# Substitutions in a minibinder against a putative restriction endonuclease domain

The target is a putative restriction endonuclease domain-containing protein from the Terrabacteria group.

Target sequence: MTATTTGTMTLADLLRLPDEERPELVEGIPRPMSPTNWKHLRTVNRITVPLSIHAERTTLGVVGGEGGFVFGRDPDTVLAPDIVFVQMDRLPPEDREGFIHVVPDLVVEVMSPSDTAERLDEKVQRYLAAGVHLVWVANPLLRSVTEYTPDRTARIFVEGEALSGGDVVPGFELPVATIFAWP

Starting binder: MPSRAETLRILREAAVEVLRERLPDLTEREARAVASVVAPLLVALPSEDDQREMLDDASTYLRRYS

Backbone model:
């Protein structure tokens, strides 16, 4: 089924676009694409590198970023978190194309100045409702990370503290200073 | 002009070099695994110098605070 209607898009519609032109979808409605900037990419990279090293050394799972993940169908919800971690035993079969049909175990979002509190709250709630076990929201302006868990608890971590992957990414620790230190 | 696929291939190889230089404890296999995740993020940067600087930044701060 590859039909396009005004204001409603599907996975098939997204696959017809080049990767770099694919918006996120929320219940069939495309969201405007935001340009990225240096500070955002730096923050993402400072988390991605240590997380990827840990995942490879432990063989616990895989790290991805900027890929589209399917969180709902009919209507389609496809989100592209800045960083994800998927445990090894939950990896999808390699016979799927385009979009990833597994809900990540960890999602990391890095805030940009254009984000609203309402939109961020909505994304976090969608991730948790979909079954994401751990959500980190990094705020480069405040130099903090807020951690959300499925029980709807939110904890704020600042410099001097360290994030823990807990049972979701066993053995992973990340000092907040690593993420936000600036020369 | 290189294709996106060729650009990503070049970036992955450059990333492996920077990662192994700055994080000498990484094996080549580990560096390649990290490079495969970070290279797509770096494509958005306007120049090879910016891309190298971004890789150098993350490696340096990881080493400083690990």
């Amino acid at each position: 089924m590859t039909a396009t209607t005004t204001g409603t898009m599907t996975l098939a519609d997204l696959l017809r676009l080049p990767d770099e032109e694919r918006p996120e979808l929320v219940e069939g409605i495309p969201r405007p694409m935001s340009p990225t900037n240096w500070k955002h990419l730096r923050t993402v990279n400072r988390i991605t590198v240590p997380l990827s090293i840990h995942a490879e050394r432990t063989t616990l799972g895989v790290v991805g970023g900027e890929g589209g993940f399917v969180f709902g169908r009919d209507p389609d919800t496809v989100l592209a978190p800045d960083i994800v971690f998927v445990q090894m035993d939950r990896l999808p079969p390699e016979d799927r194309e385009g979009f990833i049909h597994v809900v990540p175990d960890l999602v990391v979002e890095v805030m940009s100045p254009s984000d609203t509190a309402e939109r961020l709250d909505e994304k976090v709630q969608r991730y948790l409702a979909a079954g994401v076990h751990l959500v980190w929201v990094a705020n480069p302006l405040l130099r903090s990370v807020t951690e959300y868990t499925p029980d709807r608890t939110a904890r704020i971590f600042v410099e001097g503290e360290a994030l823990s992957g807990g049972d979701v990414v066993p053995g992973f620790e990340l000092p907040v200073a690593t993420i936000f230190a600036w020369p | 002009m290189p294709s996106r696929a060729e650009t990503l291939r070049i970036l992955r190889e450059a990333a492996v070099e920077v990662l192994r230089e700055r994080l000498p404890d990484l094996t080549e296999r580990e560096a390649r695994a990290v490079a495969s995740v970070v290279a797509p993020l770096l494509v958005a940067l306007p120049s090879e110098d910016d891309q190298r600087e971004m890789l150098d930044d993350a490696s340096t701060y990881l080493r400083r605070y690990s």

All structures are models, and every effect on binding is predicted by scoring them, not measured.

## Helix 1 and the loop at position 45

The first design changes the binder's L to E at position 19 and is inferior by the score to the baseline, the best design so far. L19, in helix 1, only grazes target V49, and glutamate makes no stable contact. Binder V34, V38 and A58 each lose a packing contact, so the cost may be indirect.

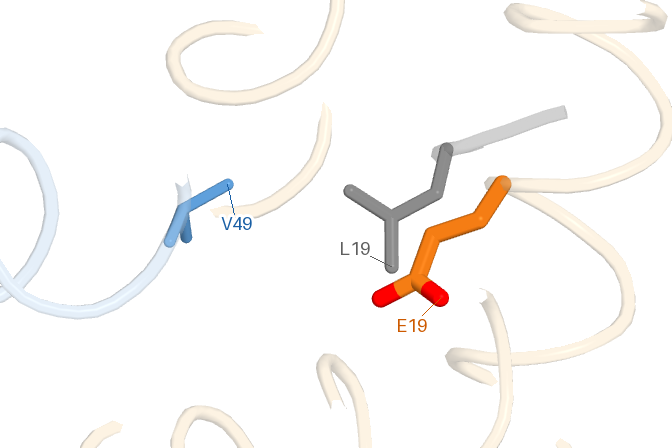
L to E at position 19 near target V49, with the old side chain in gray, the new one in orange and target residues in blue. Throughout, dashed lines are the polar contacts of just the one model drawn; the description keeps to bonds found in a majority of the models.

Substituting L to K at position 45 makes predicted affinity fall sharply. This loop leucine rests against target W38 and L41, whereas lysine only brushes target L41. Binder M54 also loses its backbone hydrogen bond to target N45. A charged side chain probably suits this hydrophobic patch poorly.

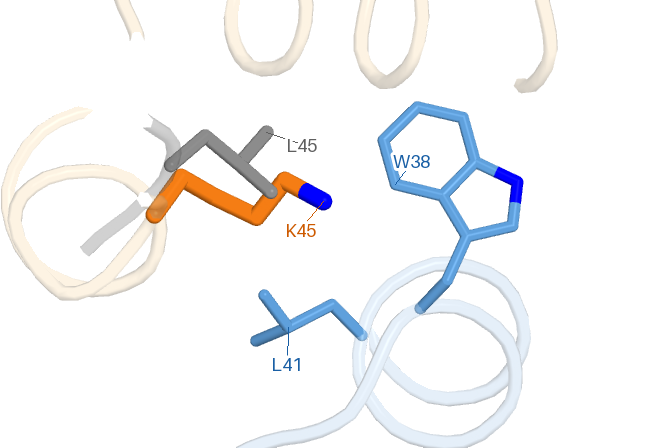
L to K at position 45, with target W38 and L41.

## Helix 2 and its neighbors

V to Q at position 38 is predicted to be neutral. The helix 2 valine packs against target T48, while glutamine hydrogen-bonds to target N45 and lies against V49. Binder A58 loses contact with target N45 and R46, so gains and losses may cancel. The baseline keeps valine.

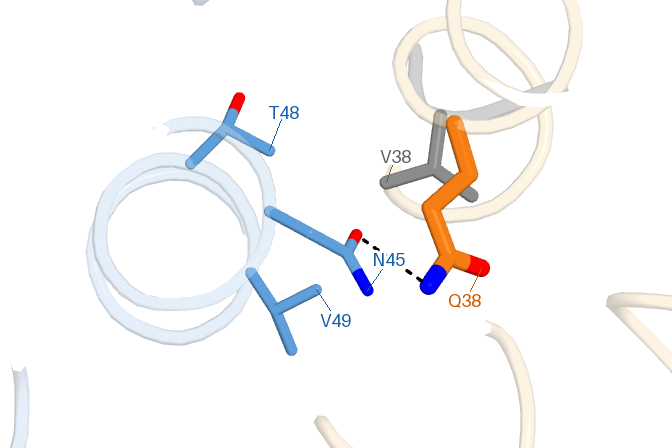
V to Q at position 38, with target N45, T48 and V49.

A design combining L to M at position 23, E to S at position 30 and M to F at position 54 is expected to be a much weaker binder. Position 23 had little contact to lose. Serine, however, gives up the salt bridge from binder E30 to target R57. Phenylalanine in helix 3 still meets target W38, L41 and N45, but lacks methionine's contact with R42 and the backbone hydrogen bond to N45. Either loss could matter, and their effects cannot be separated.

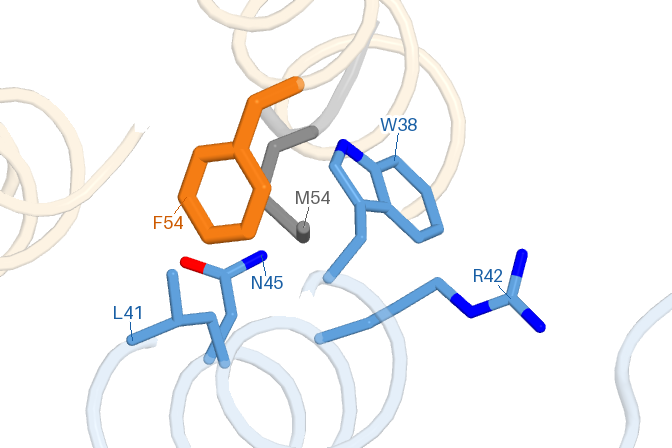
M to F at position 54, with target W38, L41, R42 and N45.

## The W38 patch and the R46 surface

With L to Y at position 45, predicted affinity falls. Tyrosine contacts target W38 and L41 just as leucine does, so the local contacts do not explain the drop. The larger, more polar ring may fit less well than a compact aliphatic group.

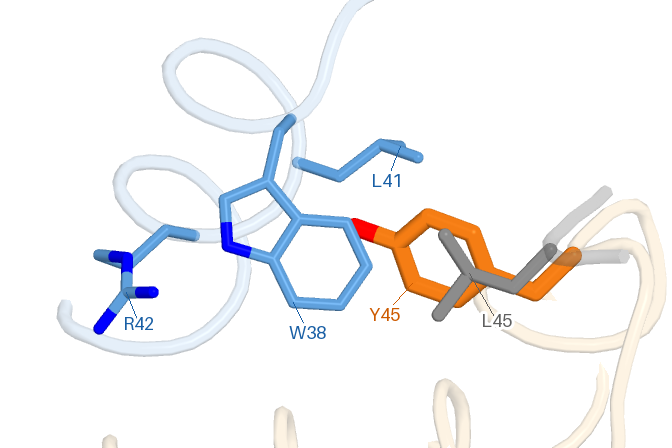
L to Y at position 45, with target W38, L41 and R42.

Together, R to N at position 29, D to Y at position 57 and Y to D at position 61 are predicted to be strongly deleterious. Binder R29 and D57 had formed salt bridges with target E56 and R46, respectively, and both disappear. Aspartate at position 61 also loses the tyrosine's packing on target R46 and A181. The new Y57 reaches target W182 and P183 and hydrogen-bonds to R46 and the A181 backbone, but this apparently fails to compensate.

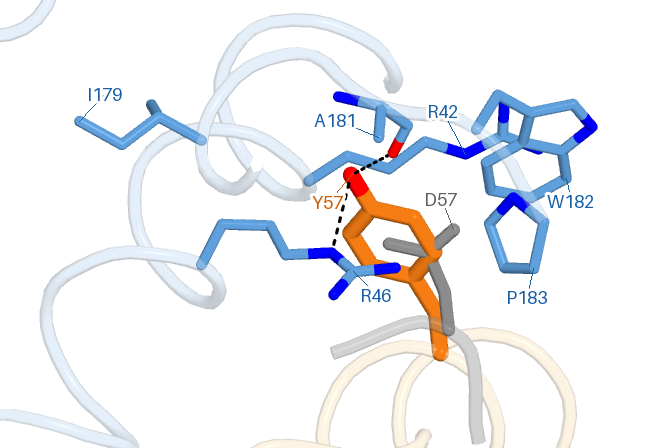
D to Y at position 57, with target R42, R46, A181, W182 and P183.

## The E56 and R57 edge

A to D at position 33 is far inferior by the score. The small helix 2 alanine sits against target E56, and aspartate puts a second negative charge beside it. Repulsion is the likely cause, and may also account for the packing lost by binder V34, V37 and V38.

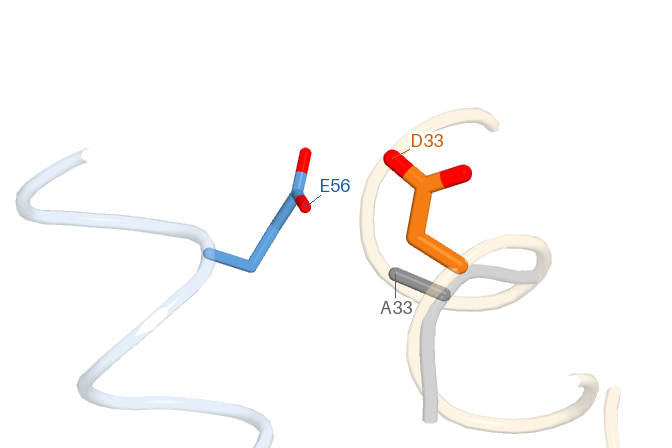
A to D at position 33, with target E56.

Predicted affinity drops steeply for E to D at position 30, L to F at position 55 and Y to F at position 61. The shorter D30 keeps the salt bridge to target R57 but packs against I53 in place of E56 and R57. Binder F55 makes no stable contact, and F61 retains target R46 while trading A181 for P50 and T178. No single change clearly accounts for the result.

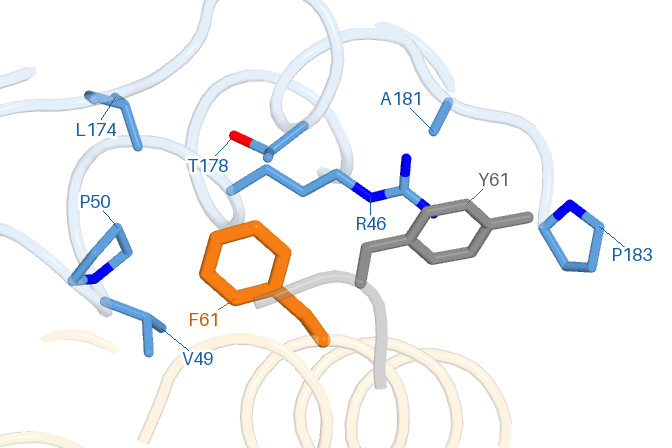
Y to F at position 61, with target R46, P50, T178 and A181.

## Contacts around W38 and N45

Changing D to Y at position 50 leaves predicted affinity about the same, and the baseline is retained. Both side chains lie against target W38 from helix 3, and no other contact changes. This position seems to tolerate quite different chemistry.

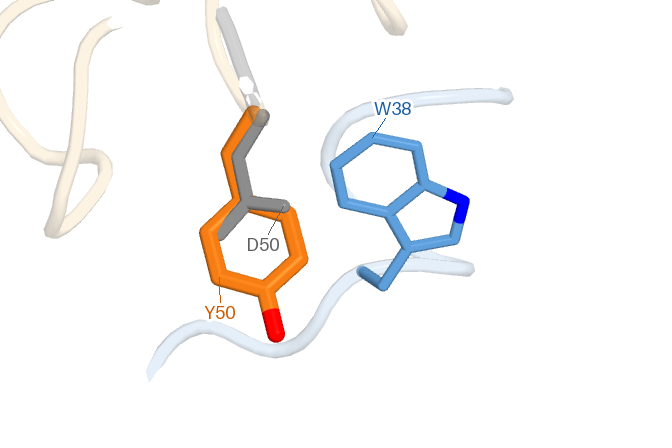
D to Y at position 50, with target W38.

The design with L to N at position 41, L to I at position 45 and D to S at position 57 is expected to be a weaker binder. Binder N41 replaces hydrophobic packing on target V44 and T48 with a hydrogen bond to N45, while binder I45 preserves leucine's contacts. Serine at position 57 hydrogen-bonds to target R46 but cannot form a salt bridge, and binder M54 loses hold of target N45. The new hydrogen bonds may be worth less than what they displace.

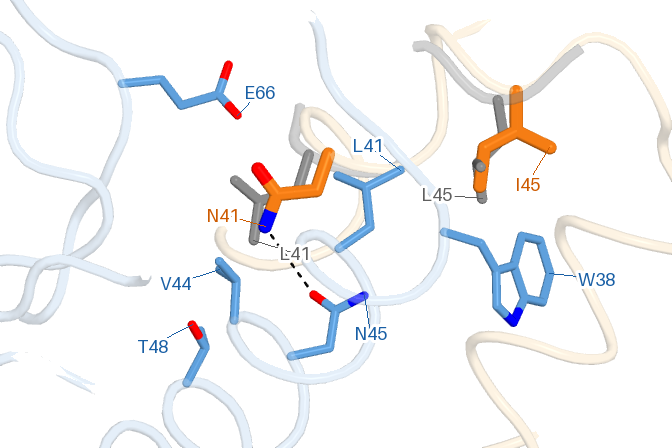
L to N at position 41 and L to I at position 45, with target W38, L41, V44, N45 and T48.

## The end of helix 3 and the face of helix 2

L to K at position 62 is predicted to be beneficial, and this design becomes the baseline. Leucine had packed against target P50, while lysine has no stable partner, so local contacts do not explain the gain. A shift in the pose may contribute: binder A33 gains a backbone hydrogen bond to target S52 and binder L41 meets target N45, although binder V34, V37 and V38 each lose a contact.

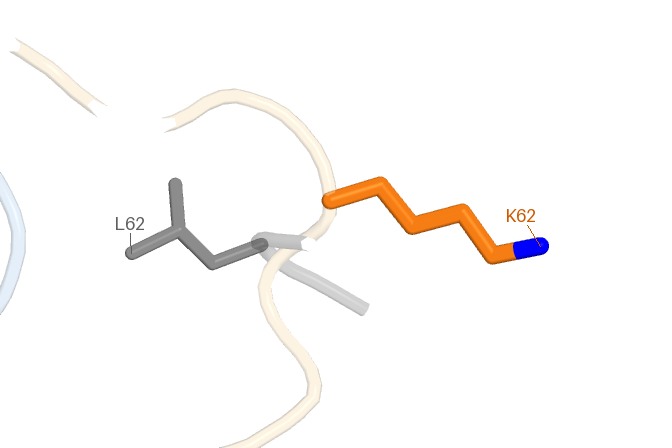
L to K at position 62, with the old binder laid onto the new pose and no target residue near enough to draw.

On this K62 baseline, R to E at position 29, E to D at position 30 and E to R at position 53 give a design that is far inferior by the score. It cannot be placed reliably on the target, so its contacts are unknown. Previously, binder R29 and E30 paired with target E56 and R57, and binder E53 lay against target W38. Reversing the charge that faces E56 is a plausible but unisolated cause.

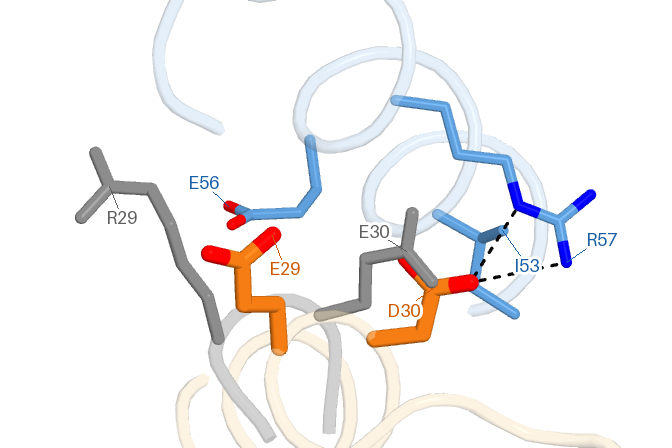
R to E at position 29 and E to D at position 30, with target I53, E56 and R57.

V to F at position 37 is predicted to be highly deleterious. Phenylalanine keeps the valine's contacts with target T48 and V63 and adds G64, G65 and I83. However, binder A33 and M54 lose their backbone hydrogen bonds to target S52 and N45. The bulky ring may push helix 2 out of position, a reminder that touching more residues need not mean a better fit.

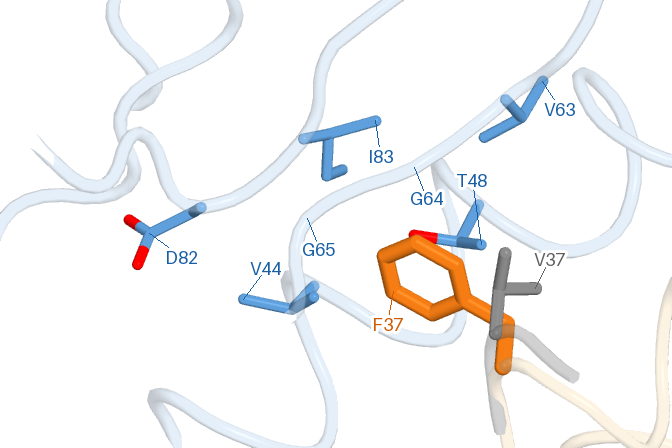
V to F at position 37, with target T48, V63, G64, G65 and I83.

## The binder's loops and helix 3

Combining L to I at position 26, R to A at position 29 and L to R at position 45 yields what is expected to be a far weaker binder. The modelled pose is too uncertain to assign contacts. The changes alter the loop residue on target I53, remove the charge that paired with target E56, and put a charge at the W38 patch. The last resembles the lysine substitution there, though any of them could contribute.

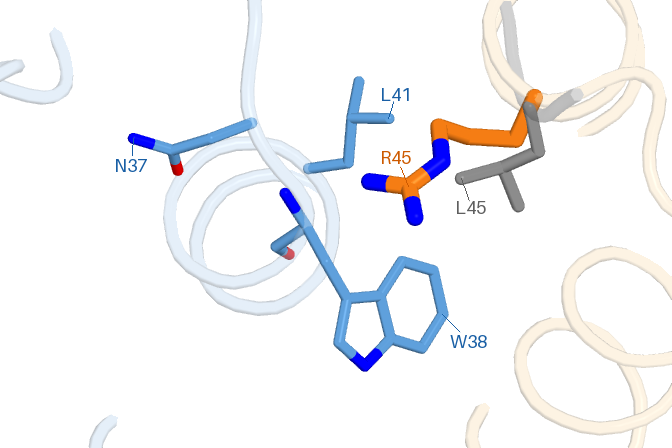
L to R at position 45, with target N37, W38 and L41.

With R to E at position 9, Y to Q at position 61 and K to L at position 62, predicted affinity rises. All are carried into a new baseline, which restores the original L62. Neither residue at position 9, in helix 1, makes stable contact. Binder Y61 had only grazed target P50 in the K62 baseline, whereas Q61 hydrogen-bonds to the backbone of target R46 and packs against R46, P50 and T178. Binder L62 now rests on target V49 and I53, and binder Y65 gains a hydrogen bond to target H54. Closer seating of helix 3 may explain the gain, but no substitution can be credited alone.

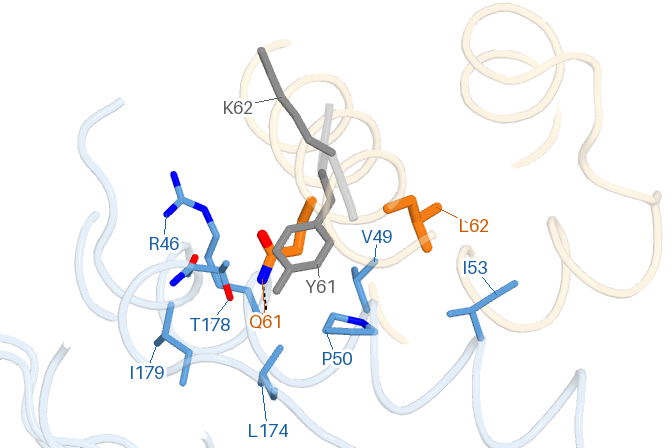
Y to Q at position 61 and K to L at position 62, with target R46, V49, P50, I53 and T178.

D to F at position 57 is then far inferior by the score. The aspartate packs against target R42 and R46, forms a salt bridge with R46 and hydrogen-bonds to N45. Phenylalanine holds none of these contacts, and binder Q61 loses target P50. This basic surface appears to favor a carboxylate, consistent with the earlier designs carrying tyrosine or serine here.

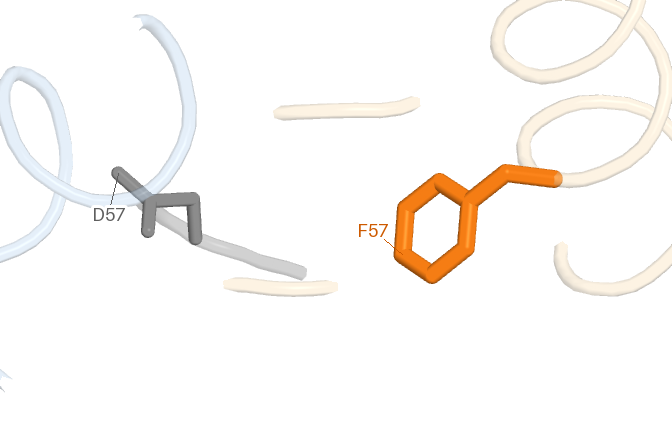
D to F at position 57, with the old binder laid onto the new pose and no target residue near enough to draw.

## The resulting interface

The best design differs from the start by R to E at position 9 and Y to Q at position 61. It is far superior to the start by the score, and its interface is modelled with confidence.

Final binder: MPSRAETLEILREAAVEVLRERLPDLTEREARAVASVVAPLLVALPSEDDQREMLDDASTQLRRYS

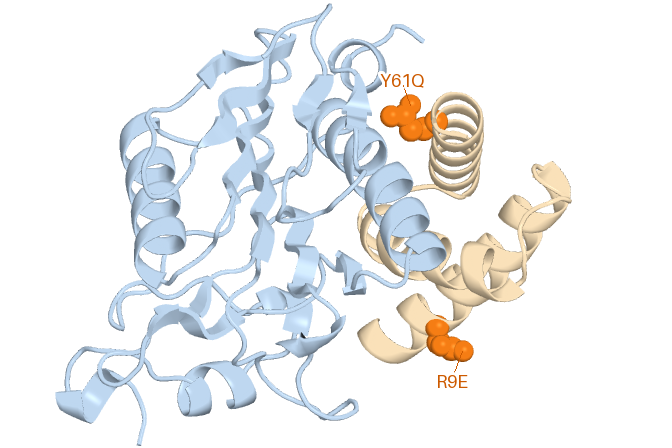
The final complex, with the target in pale blue, the binder in pale orange and side chains that differ from the start as orange spheres.

The predictions favor a hydrophobic contact surface bordered by complementary charges. Binder L45 and M54 cover target W38 and L41, while binder V34, V37 and L41 follow the target helix from V44 to I53. The clearest preferences are leucine at position 45, a modest side chain such as valine at 37, alanine over an acid at 33, and aspartate at 57 facing target R46. Binder R29 and E30 appear worth keeping opposite target E56 and R57, although they were only changed alongside other residues.

In helix 3, the favored combination is a polar Q61 reaching the backbone of target R46, with L62 and Y65 against target I53. Leucine at 62 depends on context, since lysine is superior by the score in the starting sequence. Positions 38 and 50 each tolerate the alternative tried. The predictions argue against a charge at binder position 19 or 45, an acid beside target E56, and aromatic rings at positions 37, 45 and 57, even where a ring touches more of the target.